# Designing a minibinder for glutathione S-transferase

The target is glutathione S-transferase from Thamnocephalis sphaerospora.

Target sequence: MTVPKDVLIYMSSYPAHGRYGAICMMLADAGVPYKQRIITHPEWAQVKSEFTTPDRTPYGALPTLKIDGKLYSQFLPIMRYLARRLGHFDGKSIEDAFLVDAVADLTIDWFNELVRDLYLNKDPAVQEKFINELQPRYASALDSYLGQDTSGPYLLGEVLTYTDLFIYTTTQDSPGFLVDKYPNISALVQAVESRSSLTDYLAEFKRRKEQSSATH

Starting binder: MELEIEDIYPGDDGRIYVEVTVDDDGEESEKIYSFSEIDYDVIWDLAQLSSDDDDDDDDEAFEDVLLSFLLAQLNGDGVITSEDVYQYFFRFI

Folding the sequences together gives this model.
């Protein structure tokens, strides 16, 4: 196991945790330094070729990380790679790794639908269907998974996983989400926010979000 | 390849039309895109949310994001759908 060096995260400036936030929180919790490069939409057209390599990243998309001069793309593969490389965040057994993986897949389904129906759509009927029908189904399923191990607030009990971080960012990025309706999700959120390793990330995110809202 | 907005106007069909000049290494052509009002407003809002530069006005931020999006849609038929908007902007979130 080797600690990553020279980690650079290519990200956008939107006032949400997003997929980038989950990666940043994982690195911060592991004590791994990283740098951020914010890529604007005009810049993306100019720099996209830097992210396109035939052998590793032929699609050339975000999110992308550069670690020790190599490019890594695709959000959940990046999280799994970092977890395995650090020796933390994905459980100890094949069964634990499967559970972390499966719940991450459910969480990405929620995140994708959240983005499609709330962020990238203003049709009230689409938004209302997501809020009243789709989101409660995702949240109820995640709350049930989190309730299976009562030894702590995380999916595997006392040990933080990359899936816990992605549940955190997804719930916090959902406007008007009623986290208090879901006791196990609520406990996870409070536990994540109580981690001293994440204080700087969360403070910076709060400042960024407040500044974005103030310019409207 | 570079795009420049020439005109933006509402059509009789309730869609918003955007006319651009396409400059491909000195070879100019024109393309017309159309949007639903909803999709156009989504792009406007996203442009404002992604801008951190105090020197940008609202119109400059919007034009930058719109042109980047339209360049990505160059090979299509010009009739922008909600799926086109989702597939482009999702990568940044």
């Amino acid at each position: 196991m080797t600690v990553p060096k020279d980690v650079l995260i290519y990200m956008s400036s939107y006032p949400a945790h997003g997929r980038y936030g989950a990666i940043c929180m994982m690195l911060a919790d592991a004590g791994v330094p990283y740098k951020q490069r914010i890529i604007t939409h005009p810049e993306w057209a100019q720099v996209k070729s830097e992210f396109t390599t035939p052998d590793r990243t032929p699609y050339g998309a975000l999110p992308t990380l550069k670690i020790d001069g190599k490019l890594y793309s695709q959000f959940l593969p990046i999280m799994r790679y970092l977890a395995r490389r650090l020796g933390h965040f994905d459980g100890k057994s094949i069964e634990d790794a499967f559970l972390v993986d499966a719940v991450a897949d459910l969480t990405i389904d929620w995140f994708n639908e959240l983005v499609r129906d709330l962020y990238l759509n203003k049709d009230p009927a689409v938004q209302e269907k997501f809020i009243n029908e789709l989101q409660p189904r995702y949240a109820s399923a995640l709350d049930s998974y989190l309730g299976q191990d009562t030894s702590g607030p995380y999916l595997l009990g006392e040990v933080l996983t990359y899936t816990d971080l992605f549940i955190y960012t997804t719930t916090q990025d959902s406007p008007g989400f009623l986290v208090d309706k879901y006791p196990n999700i609520s406990a996870l959120v409070q536990a994540v926010e109580s981690r001293s390793s994440l204080t700087d990330y969360l403070a910076e995110f709060k400042r960024r979000k407040e500044q974005s809202s103030a310019t409207h | 390849m570079e795009l420049e907005i020439e005109d933006i106007y509402p059509g009789d069909d309730g869609r918003i039309y955007v006319e651009v000049t396409v400059d491909d290494d000195g070879e100019e052509s024109e393309k017309i895109y159309s949007f639903s009002e909803i999709d156009y407003d989504v792009i406007w809002d996203l442009a404002q949310l992604s801008s951190d530069d105090d020197d940008d006005d609202d119109d400059e931020a919007f034009e930058d994001v719109l042109l980047s999006f339209l360049l990505a849609q160059l090979n299509g038929d010009g009739v922008i759908t909600s799926e086109d908007v989702y597939q482009y902007f999702f990568r940044f979130i």

All structures and binding effects here are computed predictions, untested by experiment.

## Trial 1: F90Y

Q: Does F90Y improve binding, or is it a liability?

A: Neither; it's predicted to be neutral, so the starting design remains the current lead. In the binder's third helix, F90 touches the target's R19, F111, N112 and V115. Tyrosine keeps the R19 contact, including a backbone hydrogen bond, but loses the others.

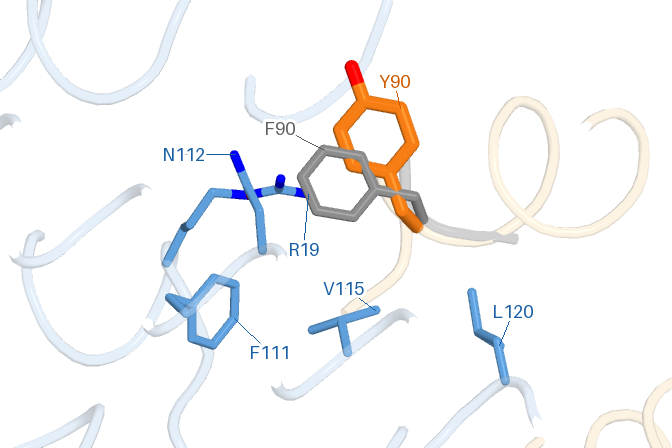
F90Y near target R19, F111, N112 and V115, with the old side chain gray, the new one orange and target residues blue. Dashes in these pictures mark polar contacts in a single prediction; some don't hold up in repeat predictions, and the text doesn't count them.

## Trial 2: F92L

Q: After the F92L mutation, does binding go down?

A: Yes, predicted binding drops, and F92 stays. This third-helix ring sits among the target's Y14, H41, W44 and L62. Leucine loses Y14, and binder E83 loses its salt bridge to target R116. A smaller, nonaromatic side chain probably fills this ring-lined site less well.

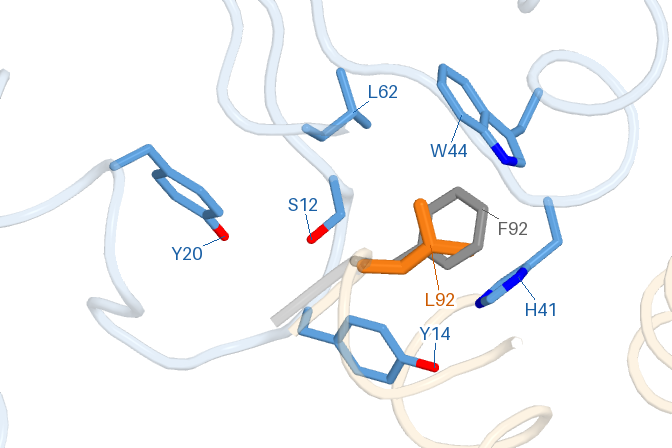
F92L with target Y14, H41, W44 and L62.

## Trial 3: L71I

Q: How does L71I look for binding?

A: Unremarkable: predicted binding is unchanged, and L71 stays. This second-helix leucine only grazes target A45, and isoleucine makes no lasting contact, so little seems to be at stake.

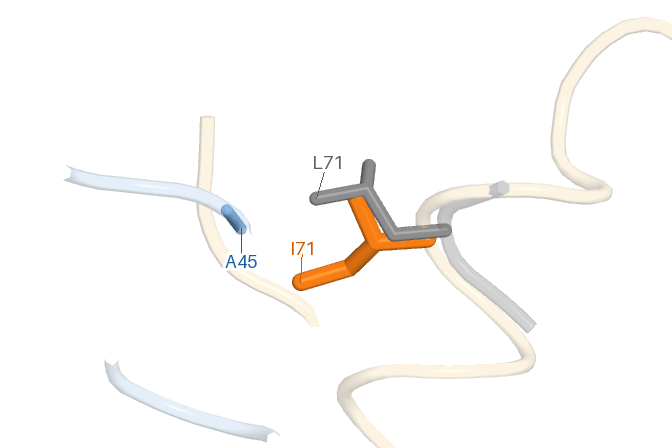
L71I beside target A45.

## Trial 4: I38N

Q: For I38N, which way does binding move, if at all?

A: Upward: predicted binding improves, and this becomes the current lead. In the first helix, I38 rests against the target's K122 and D123. Asparagine hydrogen-bonds to target N121 and the K122 backbone, suggesting that an amide suits this polar loop better than a hydrocarbon.

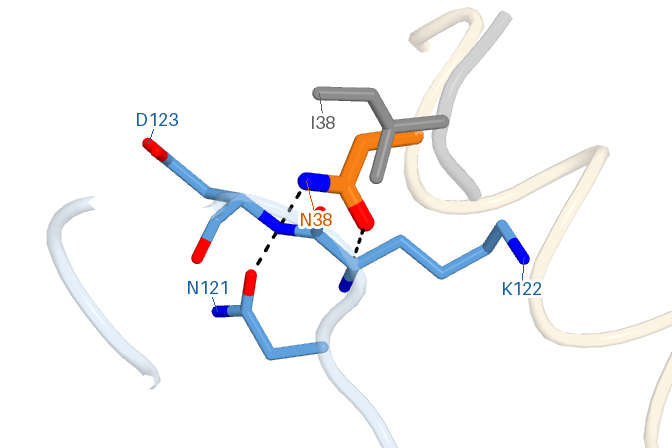
I38N with target N121, K122 and D123.

## Trial 5: F92Y

Q: Is my colleague right that F92Y binds more poorly than the current lead?

A: No, predicted binding is comparable, though F92 is retained. Tyrosine keeps contact with target H41, W44 and L62 and exchanges a hydrogen bond to S12 for bonds to S13 and I39. Like leucine, it loses target Y14, so the aromatic ring probably matters more than that particular contact.

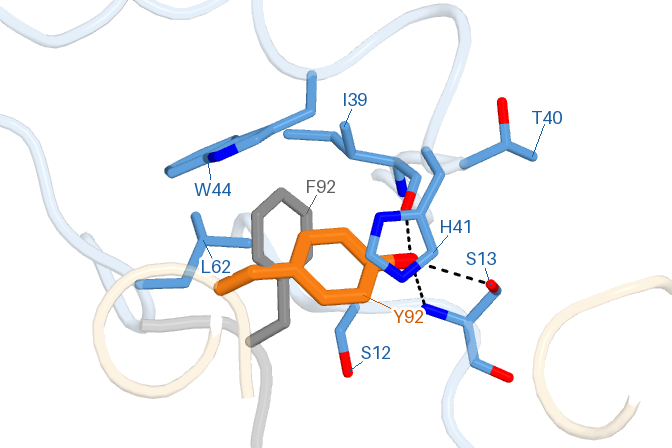
F92Y among target S12, S13, I39, H41, W44 and L62.

## Trial 6: D41H

Q: Does D41H help binding, or hurt it?

A: Neither, by prediction, and D41 stays. This first-helix aspartate lies against target K122 without forming a salt bridge. Histidine makes the same contact, so the negative charge appears dispensable.

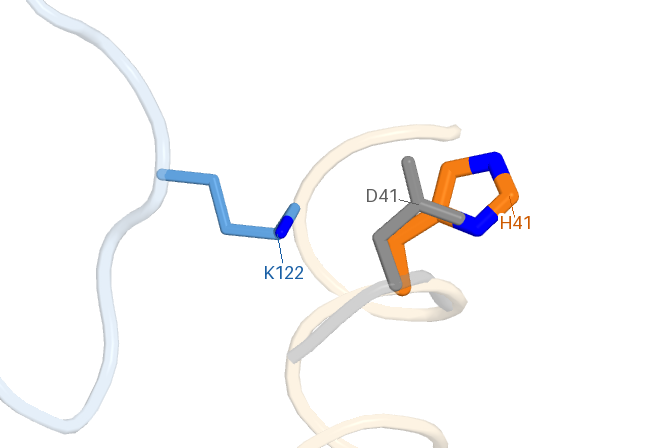
D41H beside target K122.

## Trial 7: D41W

Q: Does binding fall after the D41W mutation?

A: No, it's expected to stay level, and the mutation is not kept. Despite its bulk, tryptophan reaches only target K122, as aspartate does. Binder Y86 also picks up target V115, without evident benefit.

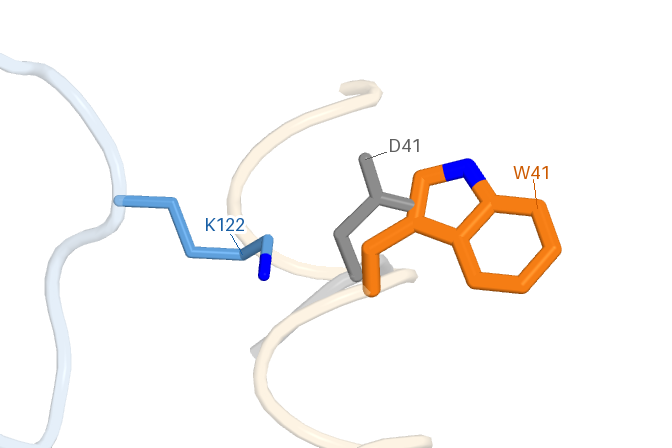
D41W beside target K122.

## Trial 8: R91Y

Q: What is the outlook for binding with R91Y?

A: Predicted binding is about the same, so the current lead stands. In the third helix, R91 hydrogen-bonds to target Y59 but sits near the positive K48. Tyrosine removes that like-charge pairing and leans on target Y59 and A61. Binder S50 and S68 lose contacts, however, perhaps cancelling any gain.

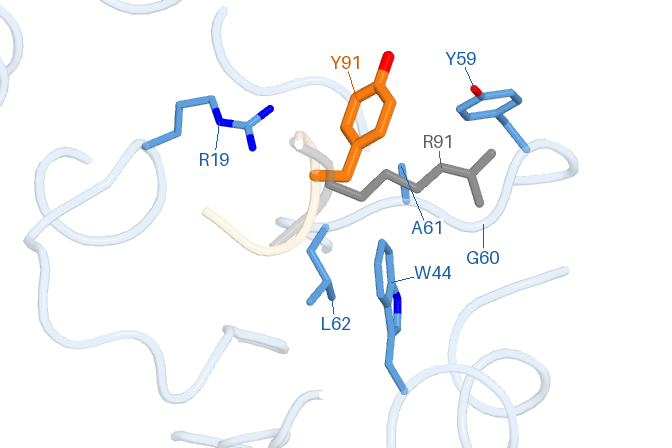
R91Y with target W44, Y59, A61 and L62.

## Trial 9: D41L

Q: In which direction, if any, does D41L shift binding?

A: No shift is predicted, and D41 remains. Leucine also touches only target K122. Acidic, aromatic and aliphatic side chains all fare alike, suggesting a tolerant position.

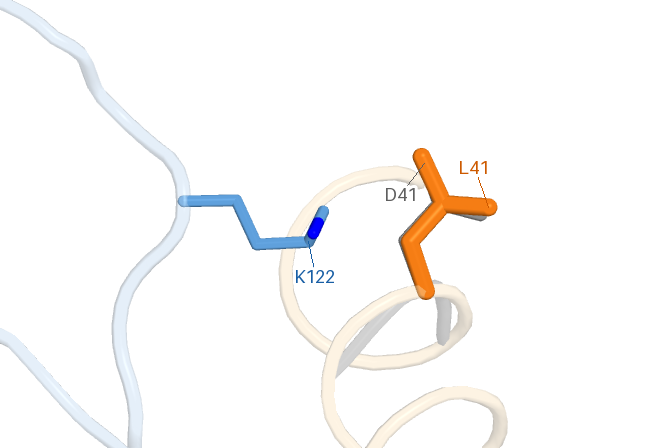
D41L beside target K122.

## Trial 10: L46Q

Q: My colleague thinks L46Q weakens binding. Do you agree?

A: No, it's predicted to bind more strongly and becomes the current lead. First-helix L46 touches the target's Y14 and L120. Glutamine preserves both contacts while hydrogen-bonding to Y14 and the backbone of target Y119. Those bonds probably outweigh the contacts that binder S50 and F92 lose with Y14.

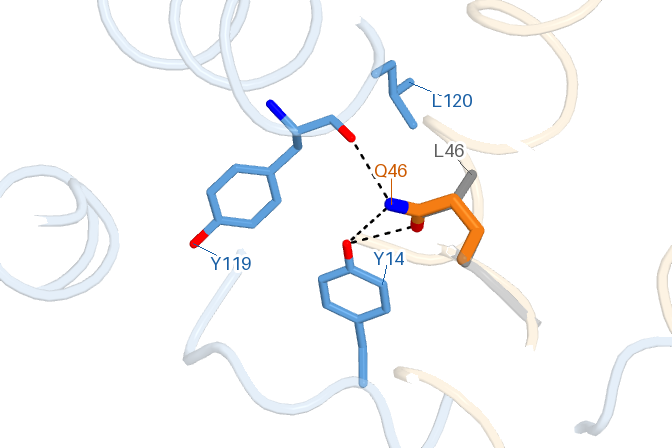
L46Q with target Y14, Y119 and L120.

## Trial 11: Y88Q

Q: Is Y88Q an asset for binding, or a liability?

A: Neither; the modeled effect is neutral, and Y88 stays. Tyrosine and glutamine both hydrogen-bond to target H41 from the third helix, so a polar tip may be enough here.

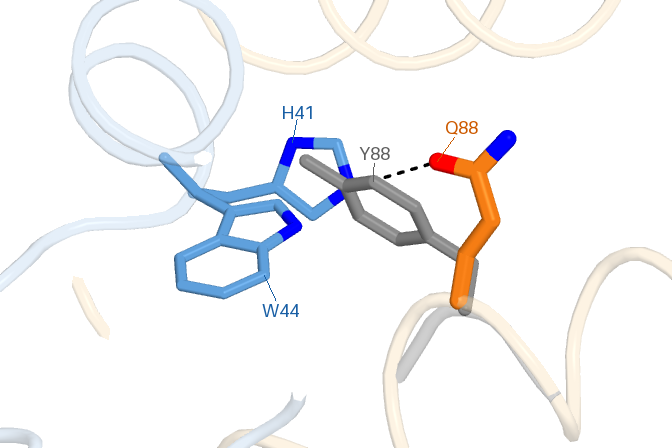
Y88Q near target H41 and W44.

## Trial 12: D57E

Q: Does binding decline with the D57E mutation?

A: No, predicted binding holds level, and D57 is retained. Neither acid makes sustained contact with the target from this binder loop, which probably explains the indifference.

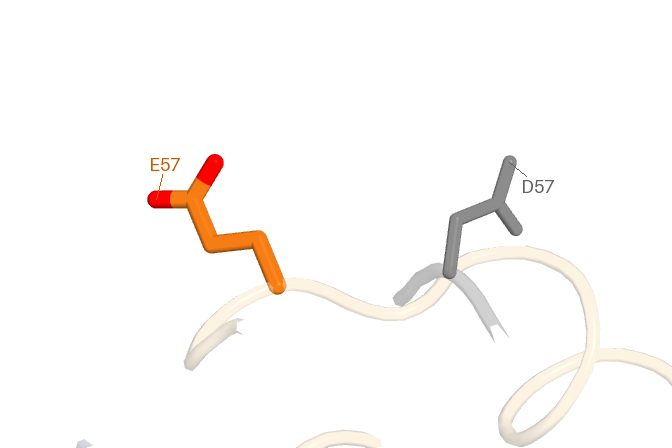
D57E, with the old binder overlaid on the new pose and no target residue close enough to draw.

## Trial 13: R91Q

Q: How does binding look with R91Q?

A: Promising: predicted binding improves, making this the current lead. Glutamine keeps arginine's contact with target W44 and backbone hydrogen bond to Y20. It also nestles against target L62, hydrogen-bonds to its backbone and brings no positive charge near K48. Tyrosine also removes the charge, without benefit, so the fit against W44 and L62 probably matters too.

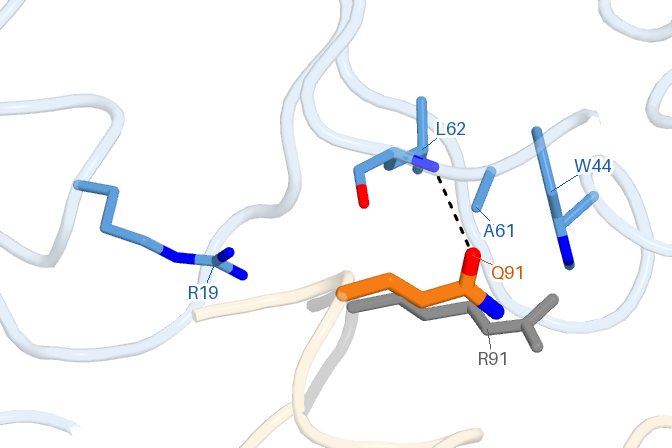
R91Q with target R19, W44, A61 and L62.

## Trial 14: S68I

Q: For S68I, what is the direction of any change in binding?

A: Downward: predicted binding deteriorates, so S68 stays. This second-helix serine touches target H41 and hydrogen-bonds to its backbone. Isoleucine cannot make that side-chain bond and meets target P42 and A45 instead, while binder Y88 also loses H41. The bulkier side chain seems to unsettle this patch.

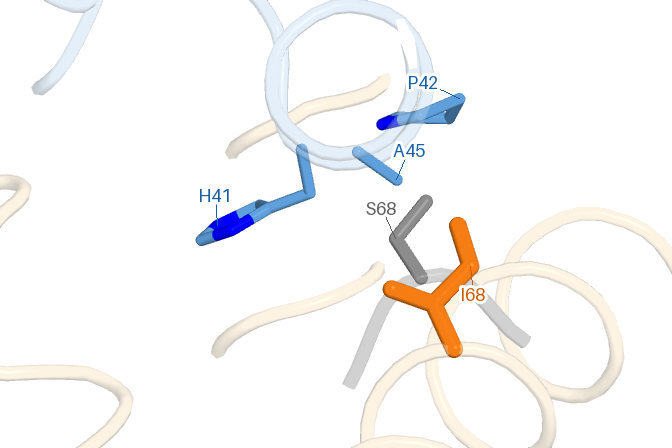
S68I with target H41, P42 and A45.

## Trial 15: Q91D

Q: Is it true, as my colleague thinks, that Q91D binds more poorly than the current lead?

A: Yes, predicted binding is far weaker, and Q91 stays. Aspartate gains a salt bridge to target K48 and contacts with Y59 and A61, but gives up W44, the Y20 hydrogen bond and the snug fit against L62. Binder Q46 also loses target Y14. The salt bridge apparently cannot repay these losses, and partly burying a charge may add to the cost.

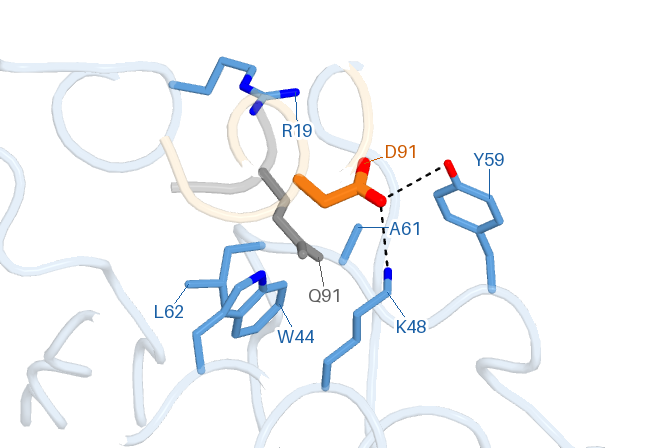
Q91D with target W44, K48, Y59, A61 and L62.

## Trial 16: S50Q

Q: Does S50Q strengthen binding, or weaken it?

A: Neither is predicted, and S50 stays. In the current lead, this first-helix serine only brushes target S13, Y14 and H41. Glutamine reaches Y14 and hydrogen-bonds to H41; the contacts don't explain why this brings no gain.

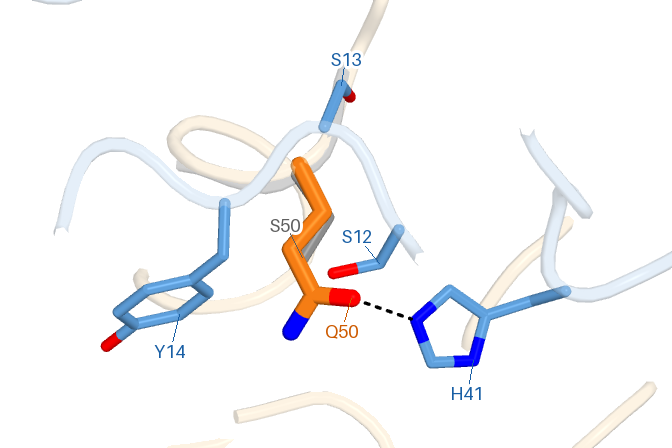
S50Q with target S13, Y14 and H41.

## Trial 17: Q91I

Q: After the Q91I mutation, does binding drop?

A: No, it's computed to stay level, though Q91 is retained. Isoleucine loses the hydrogen bond to target L62 but keeps the Y20 backbone bond and still fits against W44 and L62. This suggests that an uncharged side chain filling that space matters more than the amide itself.

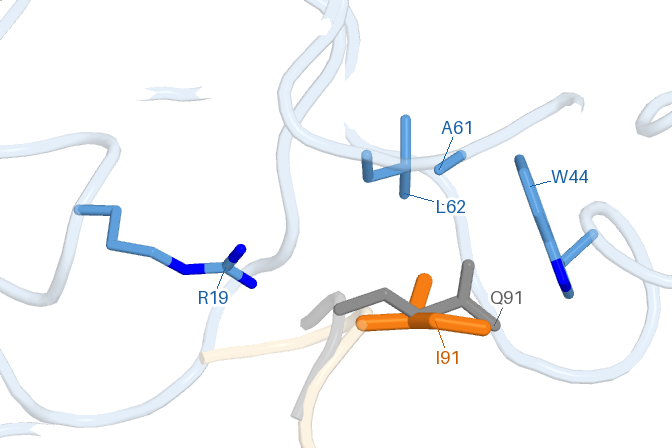
Q91I with target R19, W44, A61 and L62.

## Trial 18: L71V

Q: How does L71V fare for binding?

A: Predicted binding is unchanged, and L71 stays. Like isoleucine, valine gives up leucine's faint contact with target A45, which appears to contribute little.

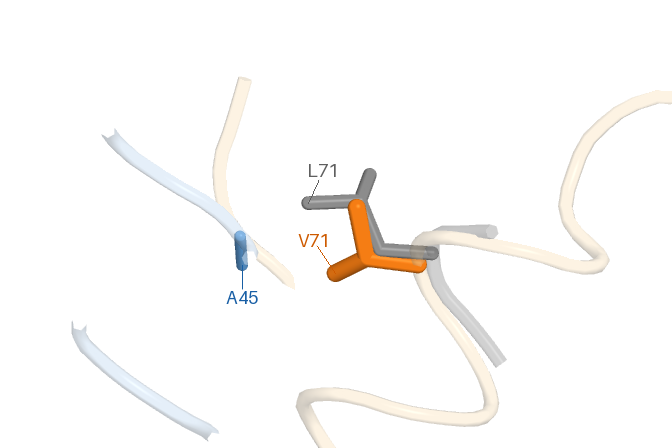
L71V beside target A45.

## The final design

The best design carries I38N/L46Q/R91Q. It is predicted to bind far better than the starting binder, and its interface is modeled with confidence.

Final sequence: MELEIEDIYPGDDGRIYVEVTVDDDGEESEKIYSFSENDYDVIWDQAQLSSDDDDDDDDEAFEDVLLSFLLAQLNGDGVITSEDVYQYFFQFI

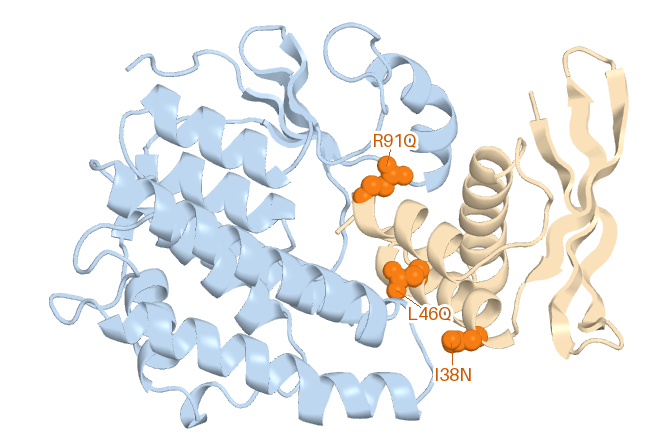
The final complex, with the target pale blue, the binder pale orange and side chains that differ from the start as orange spheres.

## What this target wants

The predictions favor a largely aromatic core around the binder's third helix. Binder Y86, F89, F90 and I93 cover a target surface that includes F111, V115 and L120, while position 92 prefers phenylalanine or tyrosine against target H41 and W44. Position 91 does best with a medium-sized, uncharged side chain, glutamine or isoleucine, against target W44 and L62.

Around that core, the predictions favor well-placed polar groups: binder N38 at the target's N121 and K122, Q46 at Y14 and Y119, and the small S68 at H41. Salt bridges from binder D45 to target K122 and from binder E83 to target R116 are present, though neither position is varied. Binder positions 41, 50, 57, 71 and 88 tolerate the substitutions tried.

The predictions argue against leucine at binder position 92, isoleucine at 68 and especially aspartate at 91, where a new salt bridge comes with a large loss in expected binding.